The target is a FimD/PapC C-terminal domain-containing protein from Klebsiella, and the sequence here may cover just one domain of it.

Target sequence: MKISYQARQGYPLLITVTGAAHPLPFGTEVHDASGRTVGYVGQGGQIYARVEQVRGVLTVRAGEQSCRLAYVLSNGQAETLEQLSLRCE

The binder is a nanobody, numbered sequentially along its chain rather than by an antibody scheme.

Starting sequence: QVQLVESGGGLVQAGGSLRLSCAASGYTISDLDMGWYRQAPGKERELVAGIYSDGSNTYYADSVKGRFTISRDNAKNTVYLQMNSLKPEDTAVYYCAAMDYGGFFNMYWGQGTQVTVSS

Modelled complex:
């Protein structure tokens, strides 16, 4: 198994966010449940994140807007980018 | 390895102006989205202004719109934040950051420069 020797640990995610009242500004930090920064909003409002668990909750706060994004990975392979569409709750 | 060095911070009276600079080395910023963040004591770091690699698209937090201007000079490999009409609530450490989408996504940070606005 070759998953564990990437320079950064975990599963890369590209997340399309739906249901946000306003587009998330690029550069906004994305936090996991422990409050650790695990990703950022990139161009086009998609989230680039790297997570260590195959399920969890991510939080994005931009001004007055806050999004809670619950995810479950289908493949769980670090070599494969997981592309998810998650609702801002 | 990308290195970002901020300068131009300092103490200024309310209503005054400062210009922050972020000089990059070890990488050419022409392909990078760049941003300025700030963190006041006891608060979460927040994005203040951003500029896309093409230079035509910018972002500003509502709290600084009309007062702050981000710009880039690719020939000097430098990003600027012009801060006008400064308020005490702008007091923070200001960080330059570069967003590199190569290989997935990397975020490079400067060391920060202190801005203090006295009333």
């Amino acid at each position: 198994m070759k998953i564990s020797y990437q320079a950064r640990q975990g599963y890369p995610l590209l997340i399309t966010v739906t249901g946000a009242a306003h587009p998330l500004p690029f550069g906004t930090e994305v936090h996991d449940a422990s409050g650790r920064t695990v990703g950022y909003v990139g161009q086009g409002g998609q989230i680039y994140a790297r997570v260590e668990q195959v399920r969890g909750v991510l939080t994005v706060r931009a001004g007055e807007q806050s999004c809670r994004l619950a995810y479950v990975l289908s493949n769980g392979q670090a070599e494969t980018l997981e592309q998810l569409s998650l609702r801002c709750e | 390895q990308v290195q970002l060095v901020e300068s131009g911070g300092g103490l200024v009276q309310a209503g005054g102006s400062l210009r922050l600079s972020c000089a990059a080395s070890g990488y050419t910023i022409s392909d990078l989205d760049m941003g300025w963040y700030r963190q006041a004591p006891g608060k979460e770091r927040e994005l203040v202004a951003g500029i896309y690699s093409d230079g035509s698209n910018t972002y500003y937090a509502d709290s600084v719109k009309g007062r702050f201007t981000i710009s880039r000079d690719n020939a000097k490999n430098t990003v600027y934040l012009q801060m006008n009409s400064l308020k005490p609530e702008d007091t923070a450490v200001y960080y330059c950051a570069a967003m590199d989408y190569g290989g997935f996504f990397n975020m490079y940070w400067g060391q920060g420069t202190q801005v203090t606005v006295s009333s």

The site spans target strands carrying Pro12, Glu29, Tyr40, Tyr48 and Arg61, and loops carrying Pro25, Phe26, Gln43 and Leu81. None of these binders has been made or tested; all structures and binding effects are predictions. Each design adds replacements to the best sequence so far, called the parent sequence.

Would Asp31→Thr/Asp33→Asn/Tyr101→Glu loosen the nanobody's predicted grip?

Result: No, the modelled grip tightens. In CDR3, Glu101 keeps the tyrosine's contacts with target Gln43 and Tyr48 and, in a shifted pose, adds a backbone hydrogen bond to target Tyr40. In CDR1, Asn33 preserves the hydrogen bond to target Gln43 without aspartate's charge, while Thr31 makes no lasting contact. The credit cannot be divided, and all three carry forward as the parent sequence.

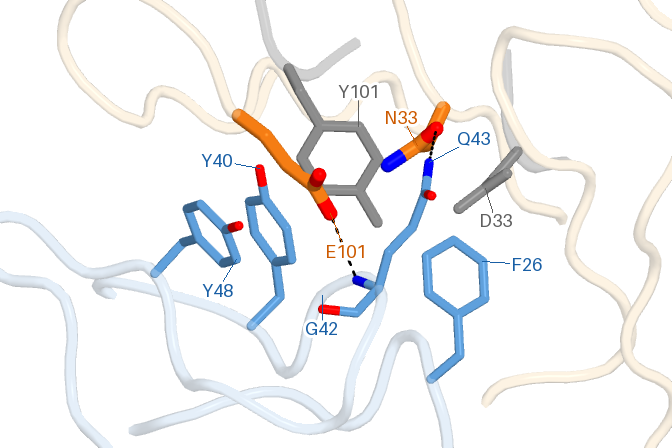
Tyr101→Glu and Asp33→Asn near target Phe26, Tyr40, Gln43 and Tyr48, with old side chains gray, new ones orange and target residues blue. These views use one predicted model apiece and draw its polar contacts as dashes; the description keeps to bonds found in a majority of the models.

Is Tyr52→Asp/Glu101→Tyr a predicted improvement or a regression?

Result: A large regression, with no reliable pose. In the parent sequence, CDR2's Tyr52 rests against target Phe26 and Gln43, and Glu101 hydrogen bonds to target Tyr40 and Gln43. Either replacement could be responsible, and neither is kept.

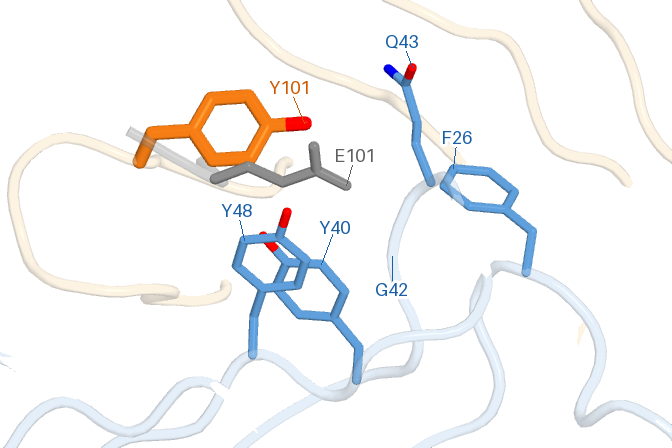
Glu101→Tyr overlaid on the parent pose, near target Tyr40, Gln43 and Tyr48.

Does Asn33→Asp/Ser56→Gly/Glu101→Tyr retain less predicted affinity than the parent sequence?

Result: Yes, it is expected to retain less. Asp33 still touches target Phe26 but lacks the hydrogen bond to Gln43, and Tyr101 gives up the backbone bond to target Tyr40. Position 56, in CDR2, has no stable contact either way. The lost bonds suggest that Asn33 and Glu101 suit the site as a pair, and both stay.

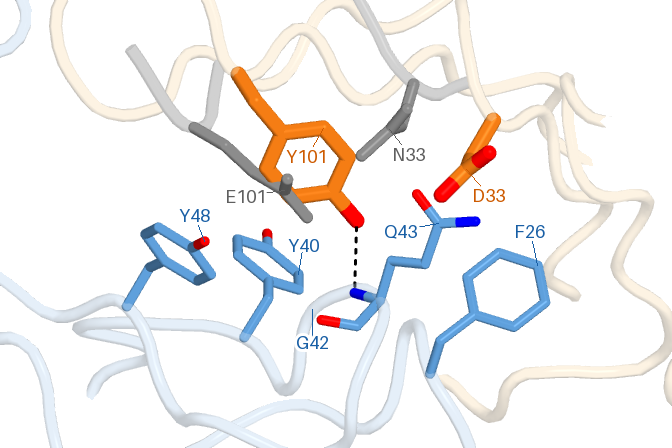
Glu101→Tyr and Asn33→Asp beside target Phe26, Tyr40, Gln43 and Tyr48.

How does Ile51→Phe fare against the target in the model?

Result: It fares much worse, and no dependable pose emerges. Ile51, in CDR2, only grazes target Phe26, so lost contact explains little. The larger ring may instead disturb the nanobody's own packing beneath the loop.

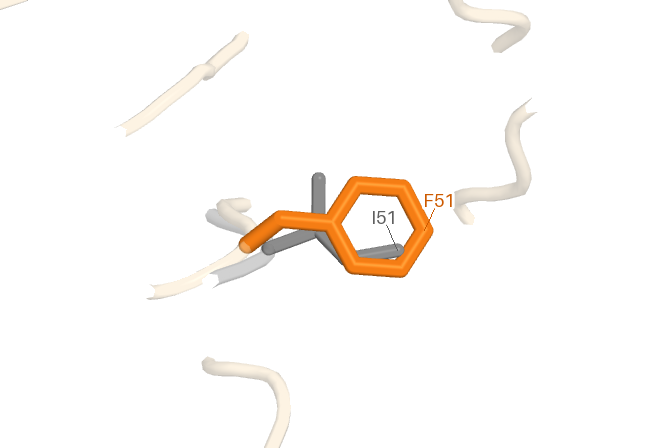
Ile51→Phe overlaid on the parent pose, with no target residue near enough to draw.

Does Phe105→Gly give the target a stronger predicted partner?

Result: No, a roughly equivalent one. The CDR3 ring lay against target Pro12, Tyr48 and Leu81, whereas glycine merely brushes the nearby strands. The pose adjusts, with binder Phe104 reaching target Leu14 and binder Gly103 forming a backbone hydrogen bond to target Arg50, which may offset the loss. The parent sequence keeps Phe105.

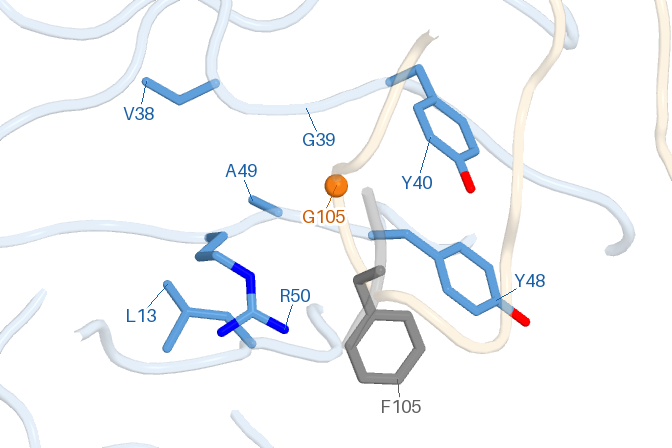
Phe105→Gly among target Leu13, Tyr40, Tyr48 and Arg50.

Would Tyr52→Ser/Asp100→Phe/Asn106→Leu leave predicted binding unaffected?

Result: No, predicted binding drops sharply, with no trustworthy pose. Serine removes the ring beside target Phe26. In CDR3, Asp100, whose backbone bonded to target Tyr40, and the barely engaged Asn106 both turn hydrophobic. That could reshape the loop, but the effects cannot be separated.

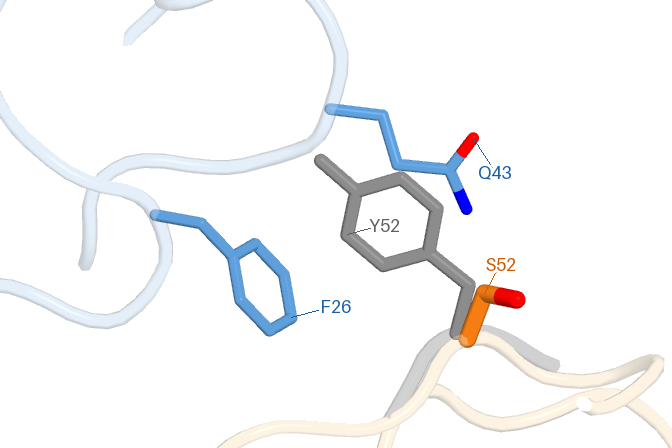
Tyr52→Ser overlaid on the parent pose, beside target Phe26 and Gln43.

Would Gly102→Ser loosen the predicted grip?

Result: No, the computed grip tightens. Neither residue holds a steady contact from this CDR3 position, so the effect is probably indirect: serine allows fewer backbone shapes than glycine. As the pose shifts, binder Tyr52 bonds to the backbone of target Gln43, Phe104 reaches target Leu13 and framework Glu44 meets target His31, while Met99 and Glu101 leave target Tyr40. Ser102 joins the parent sequence.

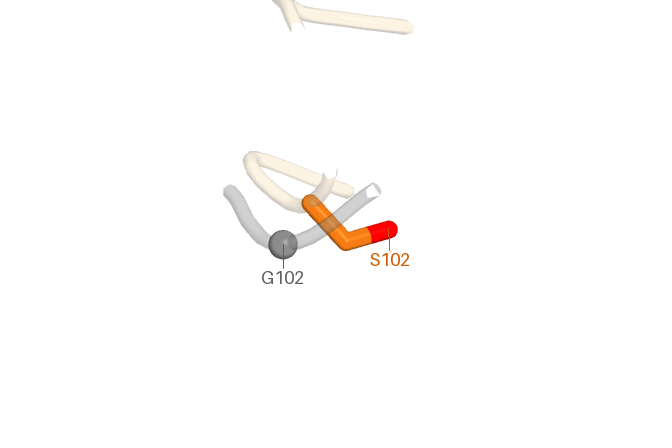
Gly102→Ser with the old binder overlaid on the new pose and no target residue near enough to draw.

In predicted binding, is Glu101→Trp/Phe104→Tyr/Phe105→Trp a step forward or back?

Result: A long step back, without a reliable pose. Glu101 had hydrogen bonded to target Gln43 and Tyr48, Phe104 had covered a largely hydrophobic patch around target Pro12, Leu13 and Leu81, and Phe105 had met target Tyr40 and Tyr48. Enlarging all three may overcrowd CDR3.

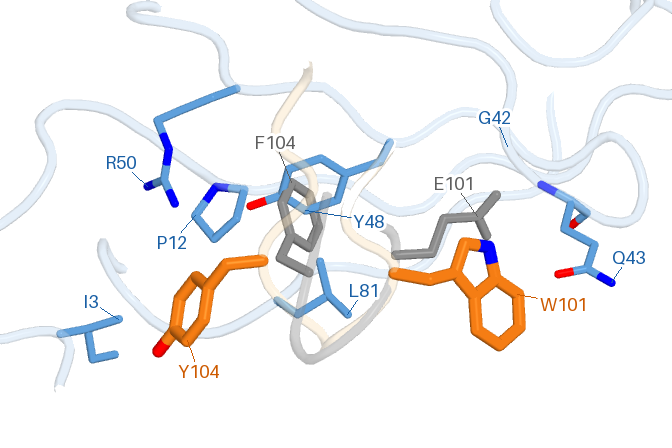
Phe104→Tyr and Glu101→Trp near target Pro12, Gln43, Tyr48 and Leu81.

Does Tyr52→Lys/Tyr59→Phe/Phe105→Ser retain less predicted affinity?

Result: Yes, it holds less in the model. Lys52 touches target Gln43 but loses Phe26 and the backbone hydrogen bond. Phe59, in CDR2, still covers target Pro25, and Ser105 trades contact with target Tyr40 for a bond to the Leu13 backbone. Binder Asn33 also loses its bond to target Gln43, so a weaker hold on these target loops is a plausible cause.

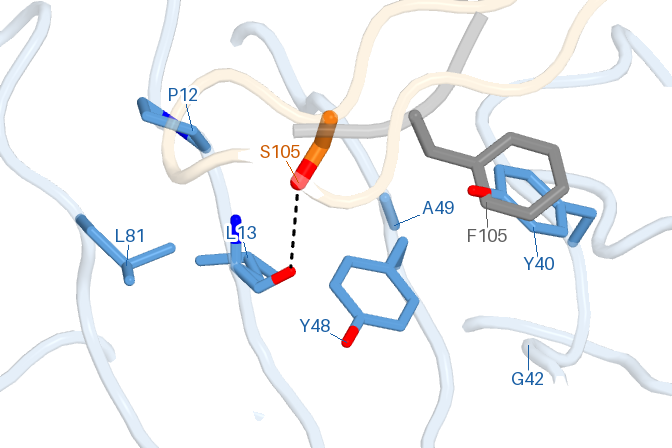
Phe105→Ser near target Leu13, Tyr40, Tyr48 and Ala49.

How does Thr28→Ser/Tyr52→Asp fare in the prediction?

Result: It fares worse. Position 28, in CDR1, has no regular contact before or after. Asp52 reaches only target Gln43, giving up Phe26 and the hydrogen bond, and binder Tyr59 slides from target Pro25 to Phe26. The shorter side chain apparently lets CDR2 settle differently here.

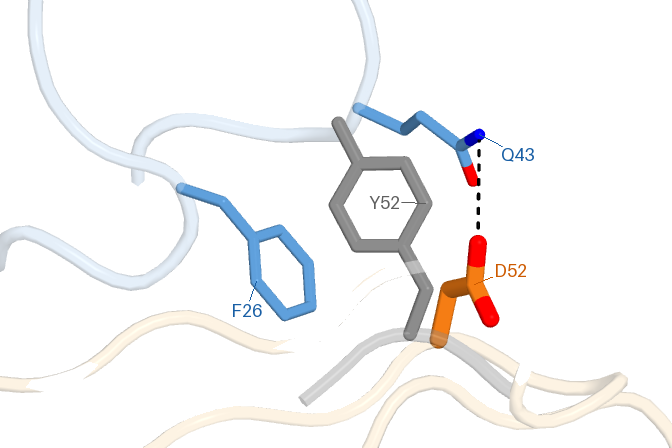
Tyr52→Asp beside target Phe26 and Gln43.

Does Asn33→Gln/Gly50→Asp/Phe105→His make a stronger predicted partner?

Result: No, a far weaker one in the model, with no convincing pose. Glutamine lengthens the side chain that bonded to target Gln43, and histidine puts a more polar ring by target Tyr40 and Tyr48. Aspartate adds bulk and charge where CDR2's Gly50 just skimmed target Phe26. Any of these could contribute.

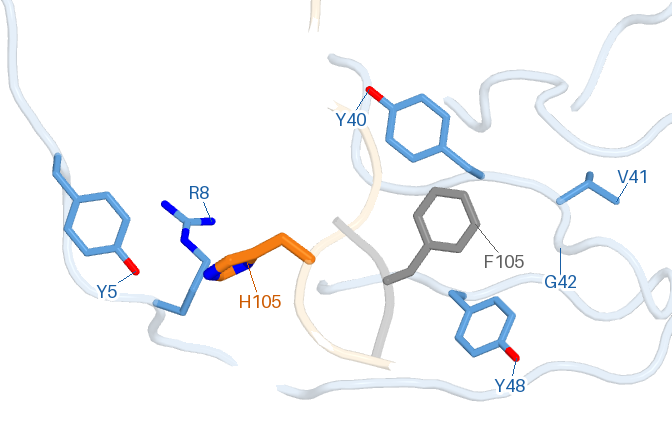
Phe105→His overlaid on the parent pose, near target Tyr40, Gly42 and Tyr48.

Is predicted binding unaffected by Gly50→Arg/Tyr52→Phe/Glu101→Leu?

Result: No, it is expected to fall steeply, and the pose is unresolved. Phenylalanine lacks Tyr52's hydroxyl, and leucine's side chain cannot replace Glu101's polar contact with target Tyr48. This is also another large loss involving a charged side chain at binder position 50, hinting at little room beside target Phe26, though neither case isolates it.

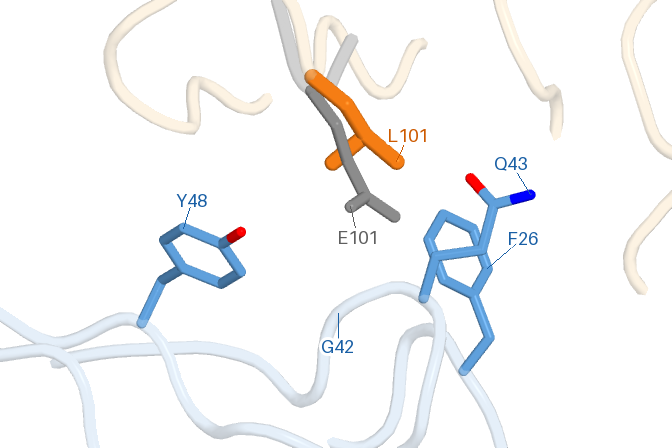
Glu101→Leu near target Gly42, Gln43 and Tyr48.

Would Tyr52→Asp alone loosen the predicted grip?

Result: Yes, the modelled grip loosens. Asp52 again touches target Gln43 without reaching Phe26 or making the backbone bond. The pose moves, and binder Asn33 loses its own bond to target Gln43. In this parent sequence, aspartate by itself is enough to account for a loss.

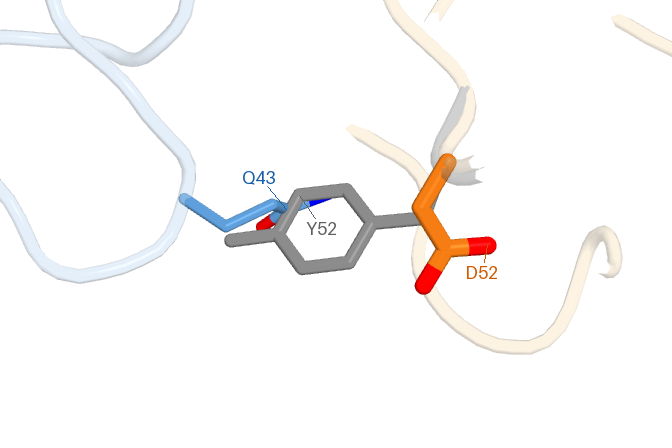
Tyr52→Asp beside target Gln43, with the old binder overlaid on the new pose.

Is Met34→Phe/Tyr52→His/Met99→Leu a predicted improvement or a regression?

Result: A regression. His52 keeps contact with target Phe26 and hydrogen bonds to Gln43, CDR3's Leu99 touches target Phe26 and Tyr40, and CDR1's Phe34 grazes Phe26 as methionine did. These contacts do not explain the decline. The shifted pose might, since binder Tyr37, Glu44 and Phe104 lose packing against target Gly27, His31 and Leu13, respectively.

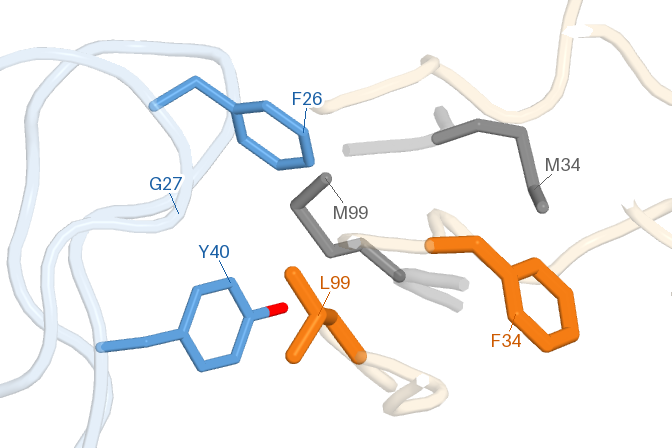
Met99→Leu and Met34→Phe near target Phe26, Gly27 and Tyr40.

Does Met34→Trp/Met99→Glu retain less predicted affinity?

Result: Yes, far less, and the model finds no firm pose. Glutamate puts a charge where Met99 lay against the nonpolar ring of target Phe26. Met34 hardly touched the target, and tryptophan there may strain the nanobody's core. Either could be at fault.

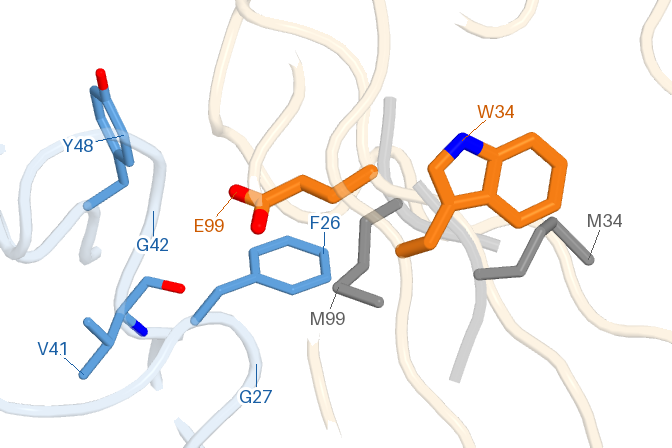
Met99→Glu and Met34→Trp near target Phe26, Gly27 and Tyr48.

How does Tyr52→Asp/Asn106→Thr fare in the model?

Result: It fares much better, and both replacements are kept. Asp52 now sits against target Phe26, though without the tyrosine's bond to Gln43. Binder Met99 gains target Gly27, and Phe105 gains target Gly42. Because Asp52 alone lowered predicted binding, Thr106 makes the difference in this pairing, yet neither it nor Asn106 has a steady contact. Its branched side chain may steady CDR3, but Thr106 was never tried alone.

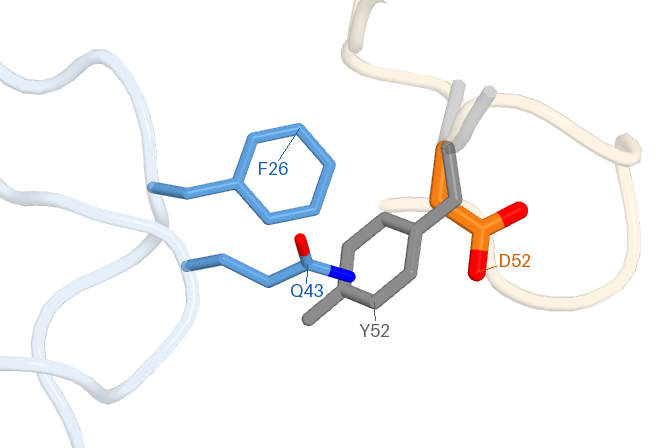
Tyr52→Asp near target Phe26 and Gln43.

That design is the best overall, with a confidently modelled interface and much better predicted binding than the start. It carries Asp31→Thr/Asp33→Asn/Tyr52→Asp/Tyr101→Glu/Gly102→Ser/Asn106→Thr.

Final sequence: QVQLVESGGGLVQAGGSLRLSCAASGYTISTLNMGWYRQAPGKERELVAGIDSDGSNTYYADSVKGRFTISRDNAKNTVYLQMNSLKPEDTAVYYCAAMDESGFFTMYWGQGTQVTVSS

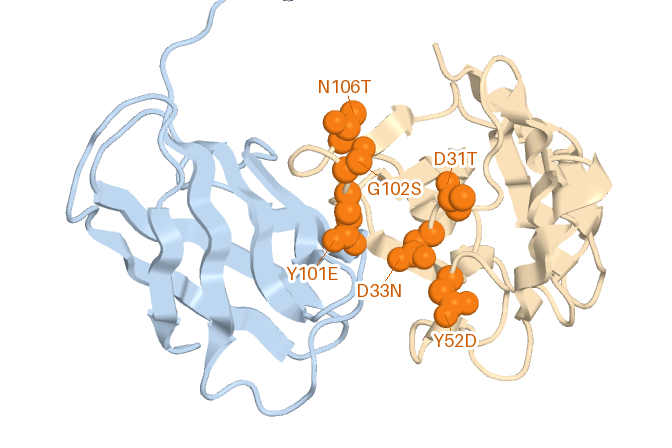
The final complex, with the target pale blue, the binder pale orange and side chains that differ from the start as orange spheres.

The predictions favor a binder that surrounds target Phe26, here with Asn33, Asp52 and Met99, and offers hydrogen bonds to target Gln43, here from Asn33 and Glu101. Glu101 also bonds to target Tyr48. Position 52 depends on context: aspartate beats tyrosine only alongside Thr106.

Nonpolar side chains cover the neighboring surface, with Tyr59 on target Pro25, Phe104 on the Pro12 and Leu13 patch, and Phe105, Met107 and Trp109 around target Tyr40, although the ring at 105 was dispensable in an earlier parent. The framework, never varied, pairs Glu44 with target Arg61 and Arg45 with target Glu29, and bonds Tyr37 to the backbone of target Gly27.

The models also favor small polar residues at binder positions 102 and 106, probably for their effect on loop shape. They disfavor phenylalanine at 51 and, on the weaker evidence of combined replacements, bulky rings at 34, charge at 50 or 99, and aromatic or hydrophobic side chains at 101.